A phenylalanine in a loop of the target sat at the heart of this site, with the starting minibinder gathered around it. The target is known as a putative secreted protein.

Here is its sequence: MKLKQTILAGLLMAPFFTHSAVTVEVPTGLQMLTVNGKDAGYSNFGFDSNKNIQLEDGVNQIAFRISKIVRETGQEKTKYKSQPMVATFYGKDALITFKVPNITTLAEGSVYNDNPTFELIVKSGEINNIAKGQLGVTFALAADLEKEIATFNKTKAPASLANYQKIAPEVPTLSGDSYTDLKASFKAASLEERKKFLTWAISNLDE

And here is the 72-residue binder we began with: SPPEYAIDDIKEFERFVRAVRKYARIGDEFELYLDRDFNLDAAREILREYGLDDYEIEPDDGFIRLRLRKRR

Modelled complex:
């Protein structure tokens, strides 16, 4: 039975009675291809009236591409679709989106296609262990996208589900030794998180 | 101007039309860019099937532009 988020705030403050979810805002110009191994269907267009995708907490995987109208040499409009990309990540009670460069010409799109990149933007909540990948230009041409992502998920790519748990940094498990646990958590953090933590930690030594 | 969508084939076209039927607001407009050799007979049939009867189809510089408005 799927529990809706029901707030019992008047009686219970325990978070285990609230359902949390991972919400993905689909930006204009991105086309979702698969979500958690399923064909994205008609939710992949990012209409203003329906740009959110709801996912459960835990490991999630999204394959997508840029799909938009750009300019060719001169002023002529043309279609552009990027090489598909994939993100595999852990999320809990989170709101995210994806950021890609603003491609306005076919020449820019061609350069981007050689090595496409994106950022996963966390607007709120918990996101960990982000793994990214490229799926190849033929991925979106397949008649059966669910079969294609399943094939990808058997590979050694960092974002492949078969490999994700083996190479992603573990959420640190407490060993019972405070110093060891702090070091493990610090080493598992991104460079930006490590910088932020050090600034905070220095300011809070007297606690 | 209406948002623009690159549509590769009839399968993607039908997915788009289903999404308009289910999620678009009345009065929303869209511009679809189709290849020159796109199966327009099939596209018109899909639009009719989903009750989307306010559209215009025009050639544009090596593609076909379909402007669609949701009336109801």
């Amino acid at each position: 039975m799927k529990l809706k988020q029901t707030i019992l705030a008047g009686l219970l403050m325990a978070p285990f009675f609230t359902h949390s979810a991972v919400t993905v805002e689909v930006p204009t110009g991105l086309q979702m291809l698969t979500v958690n191994g399923k064909d994205a269907g008609y939710s992949n267009f990012g209409f203003d009236s329906n740009k959110n995708i709801q996912l459960e907490d835990g490991v999630n995987q999204i394959a997508f591409r840029i799909s938009k109208i750009v300019r060719e040499t001169g002023q002529e409009k043309t279609k552009y679709k990027s090489q598909p990309m994939v993100a595999t990540f852990y999320g809990k009670d989170a709101l995210i989106t994806f950021k890609v460069p603003n491609i306005t010409t076919l020449a820019e799109g061609s350069v981007y296609n050689d090595n496409p990149t994106f950022e996963l933007i966390v607007k709120s909540g918990e996101i960990n262990n982000i793994a990214k990948g490229q799926l190849g230009v033929t991925f979106a041409l397949a008649a059966d996208l669910e079969k294609e992502i399943a094939t990808f998920n058997k590979t050694k790519a960092p974002a492949s589900l078969a490999n994700y748990q083996k190479i992603a940094p573990e959420v640190p498990t407490l060993s019972g030794d405070s110093y060891t646990d702090l070091k493990a958590s610090f080493k598992a953090a991104s460079l930006e998180e490590r910088k932020k933590f050090l600034t905070w930690a220095i300011s809070n030594l007297d606690e | 101007s209406p948002p623009e969508y690159a549509i590769d084939d009839i399968k993607e076209f039908e997915r788009f039309v289903r999404a308009v039927r289910k999620y678009a607001r009345i009065g929303d407009e869209f511009e679809l860019y189709l290849d020159r050799d796109f199966n327009l007979d099939a596209a018109r049939e899909i639009l009719r099937e989903y009750g989307l009867d306010d559209y215009e189809i025009e050639p544009d510089d090596g593609f076909i532009r379909l402007r669609l408005r949701k009336r109801r």

Every structure, and every verdict on whether a swap strengthened, weakened or maintained binding, came from computation rather than measurement.

That phenylalanine, Phe47, formed an aromatic patch with the target's Tyr42 and Phe45, and the binder's first helix lay across it. Nearby, binder strands and loops met a positively charged stretch of the target: Arg65, Lys77, Lys79 and Lys81. Each design changed the binder, and each was built from and compared with the best design so far.

We start with Ile7Met, which was predicted to be harmful. In the loop before the first helix, isoleucine had made a backbone hydrogen bond to the target's Lys79. Methionine only grazed that lysine, and a new salt bridge from binder Asp60 to target Lys77 evidently did not compensate.

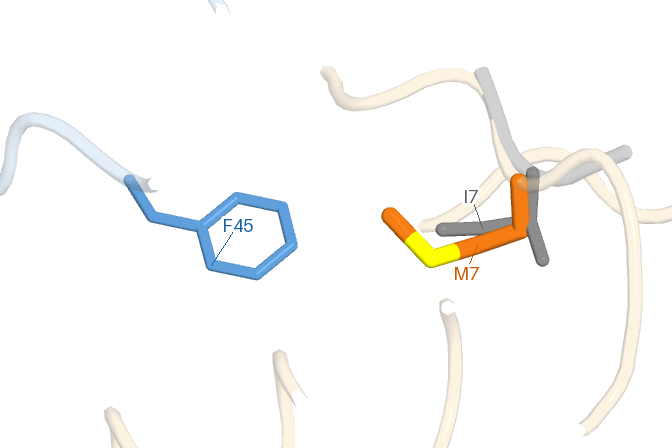
Ile7Met beside target Phe45, with the old side chain gray, the new one orange and the target's residues blue. The close-ups each come from a single predicted structure, whose polar contacts are dashed; the description keeps to bonds found in a majority of the models.

Ile7Leu was also predicted to be harmful. The same hydrogen bond went, the same salt bridge appeared, and binder Arg15 came off target Phe45. Leucine matches isoleucine in size, so branching next to the backbone may have been what held this loop in shape.

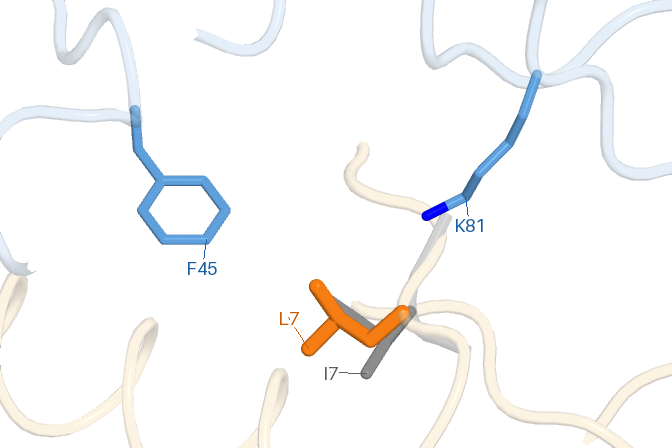
Ile7Leu with target Phe45 and Lys81.

For Asp35Gln, in another loop, the predicted effect was harmful. Aspartate had formed a salt bridge with the target's Lys79, which neutral glutamine cannot do, and the binder could no longer be placed reliably.

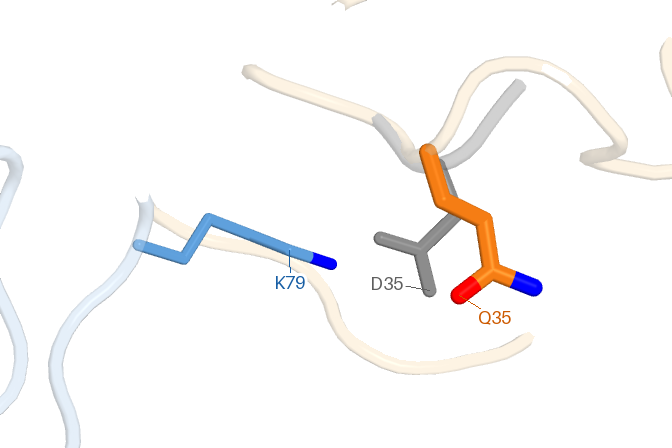
Asp35Gln near target Lys79.

Arg25Gly was predicted to be harmless, leaving things about level, and was not kept. The arginine, just past the first helix, had rested against target Ser49, which glycine hardly reached. Some packing on target Phae45 and a salt bridge to target Arg65 also disappeared, so a lost contact need not carry a cost.

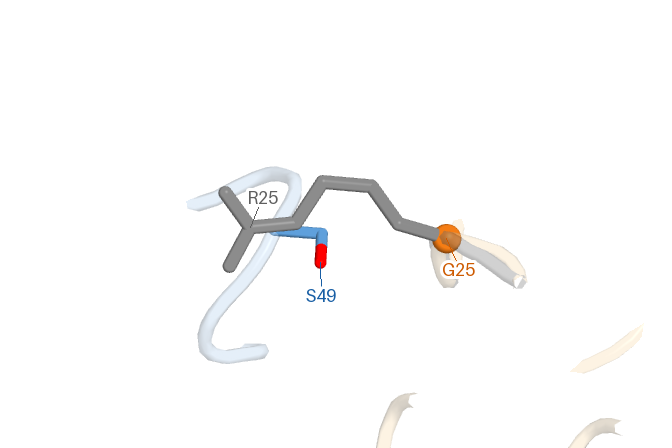
Arg25Gly near target Ser49, with the old binder overlaid on the new pose.

Asp35Ser came out as harmful in the prediction. Like glutamine, serine removed the charge facing target Lys79 and left the binding arrangement uncertain. Polarity alone apparently was not enough.

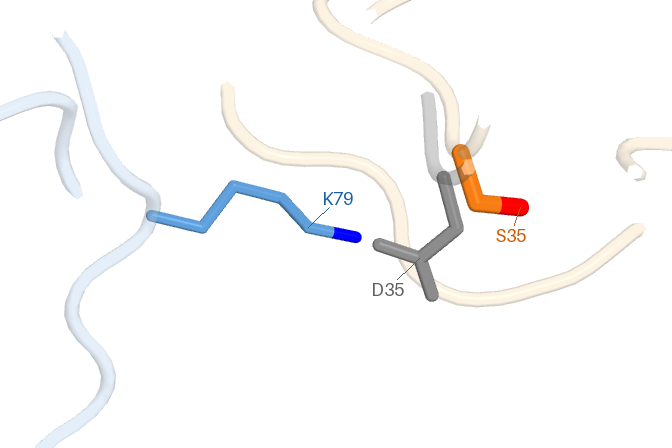
Asp35Ser near target Lys79.

Ala19Leu was predicted to be very harmful. This helix alanine had nestled among the target's Tyr42, Phe45 and Phe47, and with leucine no trustworthy complex emerged. Aromatic rings often welcome a greasy neighbour, but here there was probably too little room.

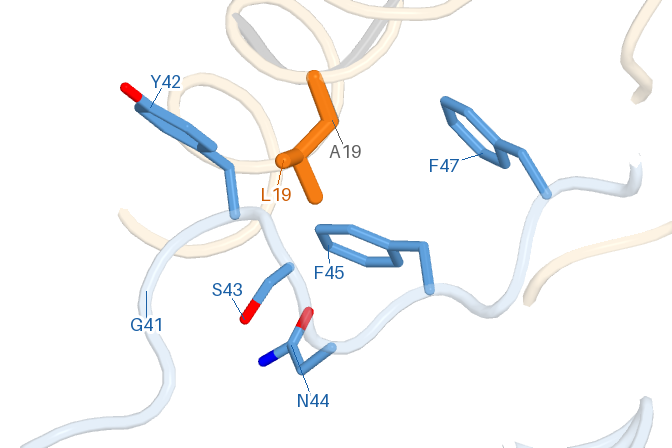
Ala19Leu overlaid on the earlier design's pose, among target residues including Tyr42, Phe45 and Phe47.

What about Asp35Glu? It was predicted to be harmful. Glutamate preserved the salt bridge to target Lys79, and binder Asp60 gained one to target Lys77, so the contacts do not explain the result. Taken together, the swaps here suggest that aspartate's short reach mattered along with its charge.

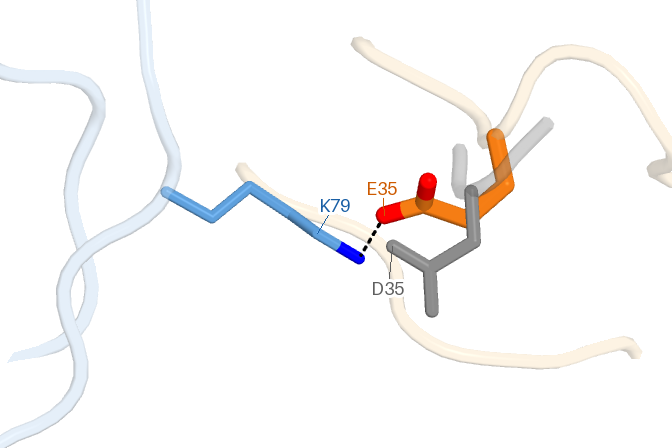
Asp35Glu near target Lys79.

Ile64Leu was predicted to be helpful and was carried forward. Neither side chain, on the binder's fourth strand, kept in steady touch with the target. Elsewhere, binder Tyr5 gained a hydrogen bond to the backbone of target Gly46, while binder Asp60 and Asp61 engaged target Lys77 and Glu76, respectively. The first helix gave up some contact with target Phe45 and Ala143. The benefit was presumably indirect, perhaps through how the binder's strands settled.

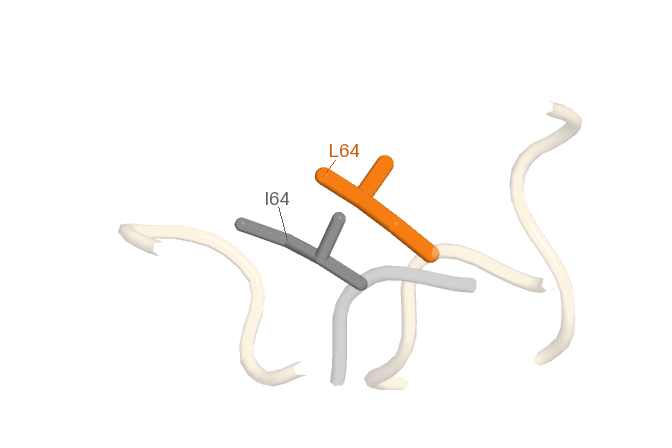
Ile64Leu, with no target residue close enough to draw.

On that new background, Phe30Met was predicted to be harmful. Methionine, on the second strand, still met target Phe47, but the binder lost links to target Arg65, Gln31 and Gly41. A flexible chain may have braced the interface less well than one ring against another.

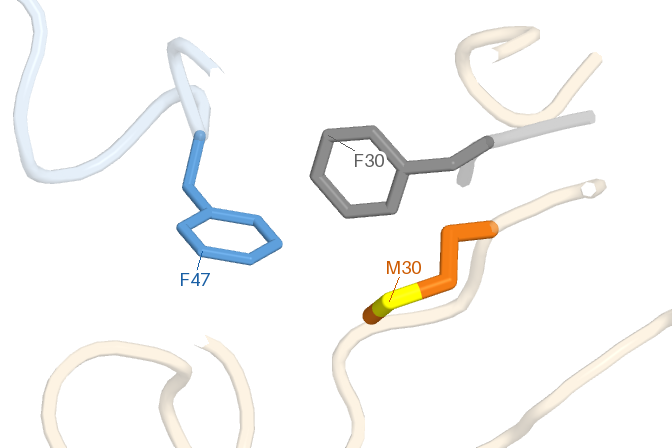
Phe30Met beside target Phe47.

The prediction for Asp8Lys was severely harmful. This loop aspartate had made salt bridges with the target's Arg65, Lys79 and Lys81. Lysine brought a positive charge to that positive cluster, and repulsion is the likely reason no convincing placement was found.

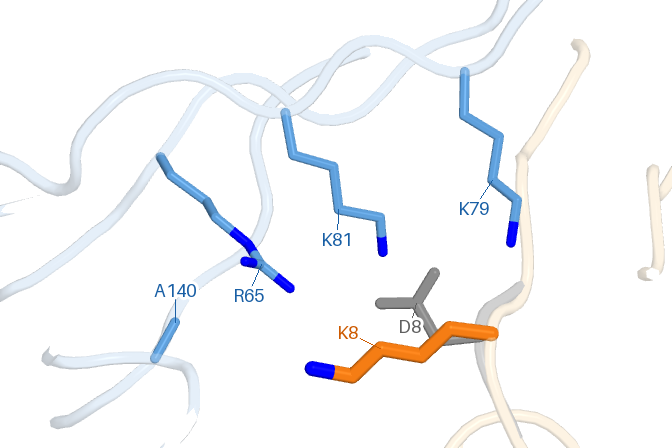
Asp8Lys overlaid on the earlier design's pose, with target Arg65, Lys79, Lys81 and Ala140.

Ala6Phe, on the first strand, was predicted to be harmful. Phenylalanine retained alanine's packing against target Lys79 and its backbone hydrogen bond to Lys81, and it also reached target Ile69. But the binder shifted, and its Glu4, Asp8 and Glu12 lost polar links to target Lys77, Arg65 and Gln31, respectively. The extra bulk seems to have bought local contact at the expense of overall fit.

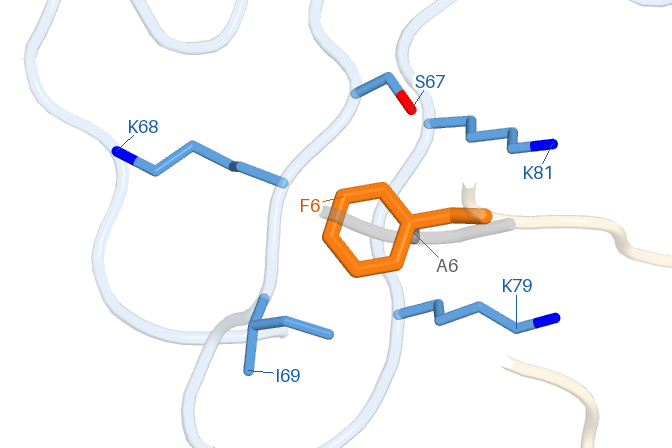
Ala6Phe with target Ser67, Lys68, Ile69, Lys79 and Lys81.

Val20Ala was computed to be helpful, and it joined Ile64Leu in the best design so far. Both valine and alanine lay against target Phe47, and no other contact changes accounted for the gain. Possibly the smaller side chain let the helix sit more comfortably, and alanine also favors helices more than valine does.

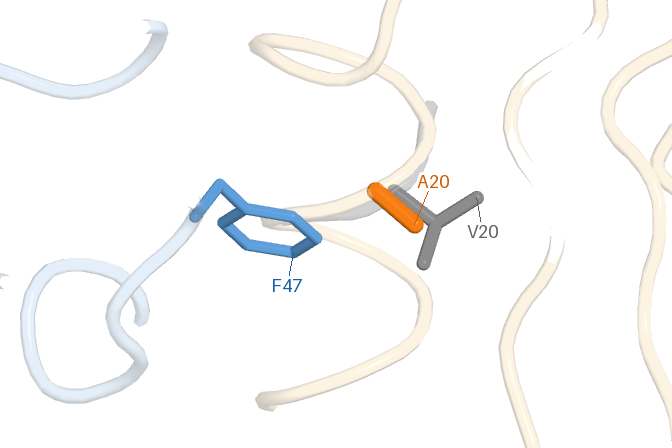
Val20Ala beside target Phe47.

Next came Ile7Trp, predicted to be very harmful. By now isoleucine touched target Phe45 as well as making its backbone hydrogen bond to Lys79. With tryptophan the binder had no dependable position, plausibly because the large ring system could not fit while preserving the loop's shape.

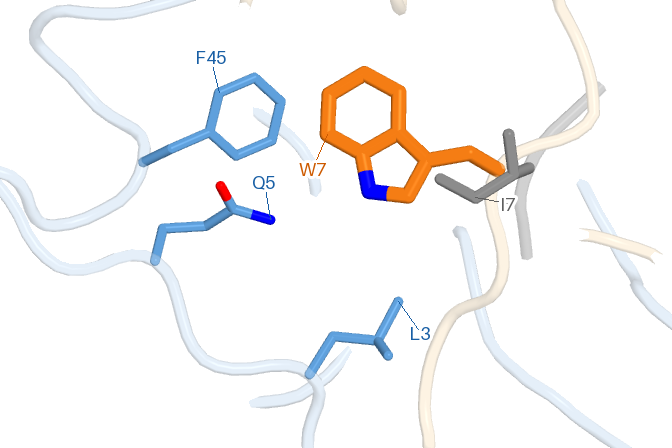
Ile7Trp with target Leu3, Gln5 and Phe45.

Tyr23Gln was predicted to be strongly harmful too. Near the end of the first helix, tyrosine had leaned on the target's Tyr42 and Lys51, whereas glutamine left the complex poorly defined. Glutamine can form hydrogen bonds, but the broad ring was probably what this surface needed.

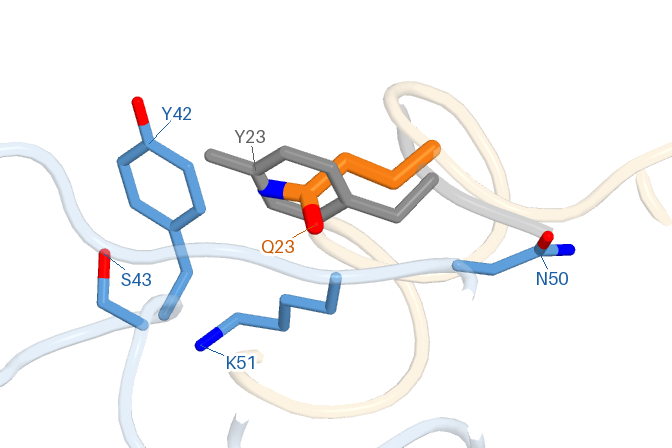
Tyr23Gln overlaid on the earlier design's pose, with target Tyr42, Ser43, Asn50 and Lys51.

With Arg25Leu, the predicted effect was very harmful. Arginine at this stage only brushed target Asn50. Leucine settled against target Ser49, while binder Arg18 lost its packing and Lys22 its hydrogen bond with target Tyr42. Since glycine had been tolerated earlier, the trouble may have come from adding leucine more than from removing arginine.

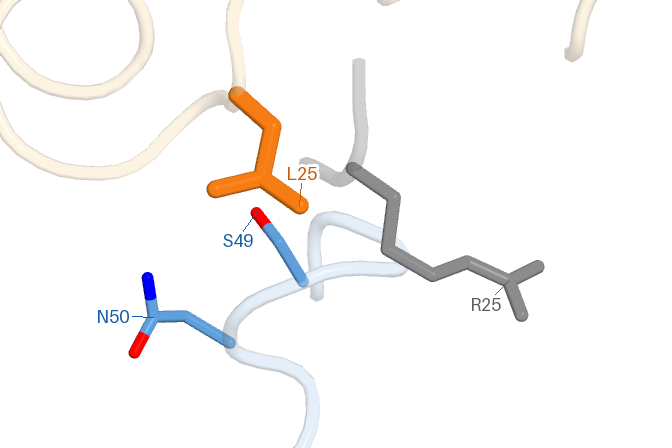
Arg25Leu near target Ser49 and Asn50.

Asp61Val was predicted to be highly harmful. This loop aspartate had lain against target Glu76 and hydrogen bonded to the backbone of target Lys77. Valine made no lasting contact, and some packing on target Lys77 and Phe45 went as well. A small polar residue seems to have helped anchor this edge.

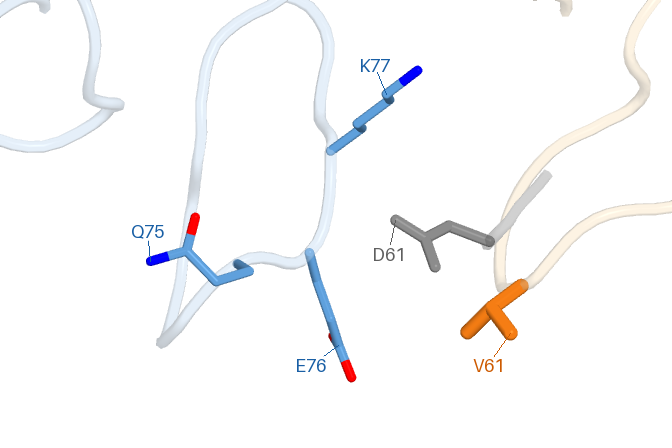
Asp61Val with target Gln75, Glu76 and Lys77.

Phe30Met returned, now alongside Val20Ala, and was predicted to be very harmful. Methionine again met target Phe47, but binder Ile7 and Glu12 left target Phe45, and binder Arg18 left target Tyr42. With a smaller residue at binder position 20, the ring may have mattered even more.

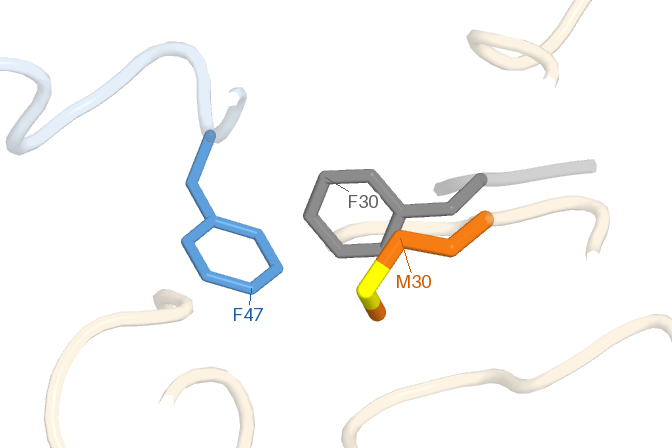
Phe30Met with target Phe47.

Arg18Phe was predicted to be helpful and was kept. Both side chains lay against target Tyr42, but phenylalanine offered a flat aromatic face, probably a better match. Binder Tyr5, Ala6 and Arg15 gained packing on target Phe47, Ile69 and Tyr42, respectively, although binder Ala20 parted from Phe47 and binder Lys22 from Tyr42.

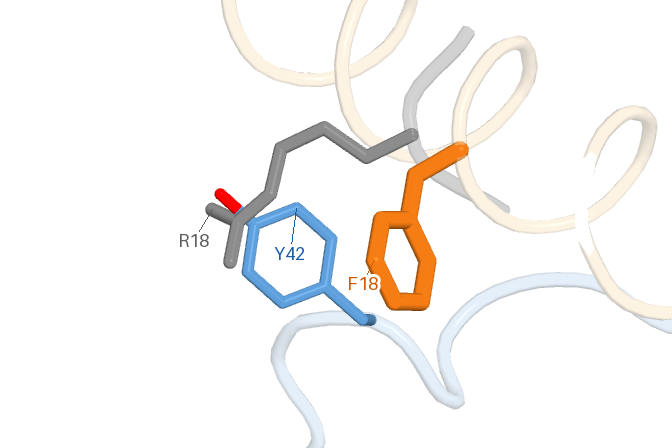
Arg18Phe beside target Tyr42.

So the best design overall was Arg18Phe+Val20Ala+Ile64Leu, predicted to bind far better than the start, with a confidently modelled interface.

Its sequence was: SPPEYAIDDIKEFERFVFAARKYARIGDEFELYLDRDFNLDAAREILREYGLDDYEIEPDDGFLRLRLRKRR

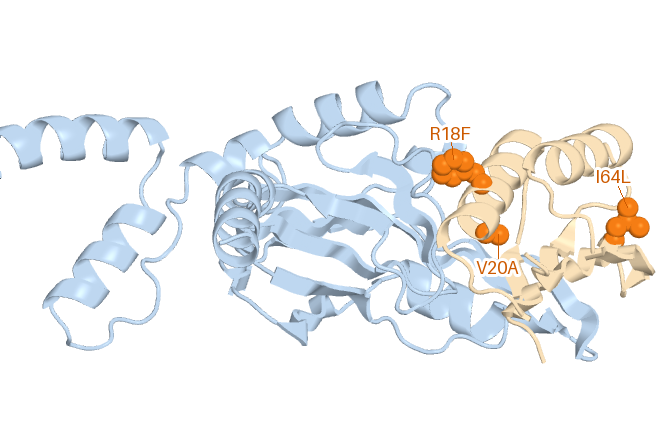
The whole final complex, with the target pale blue, the binder pale orange and the side chains that differ from the start as orange spheres.

What, then, did this target want from a binder? Against its aromatic loop, the predictions favored rings at binder positions 18, 23 and 30, with small alanines at 19 and 20. Binder Tyr5 and Phe16 also covered that patch, though neither was varied. Against the target's basic stretch, they favored aspartates at binder positions 8, 35 and 61, and isoleucine at 7 with its backbone hydrogen bond. Away from the interface, they preferred leucine at 64.

The predictions argued against extra bulk at binder positions 6 and 19, other large greasy residues at 7, a positive charge at 8, neutral or longer replacements at 35, leucine at 25 and valine at 61. Above all, they favored swaps that suited the fit of the whole binder, because an added contact in one place could come with losses in another.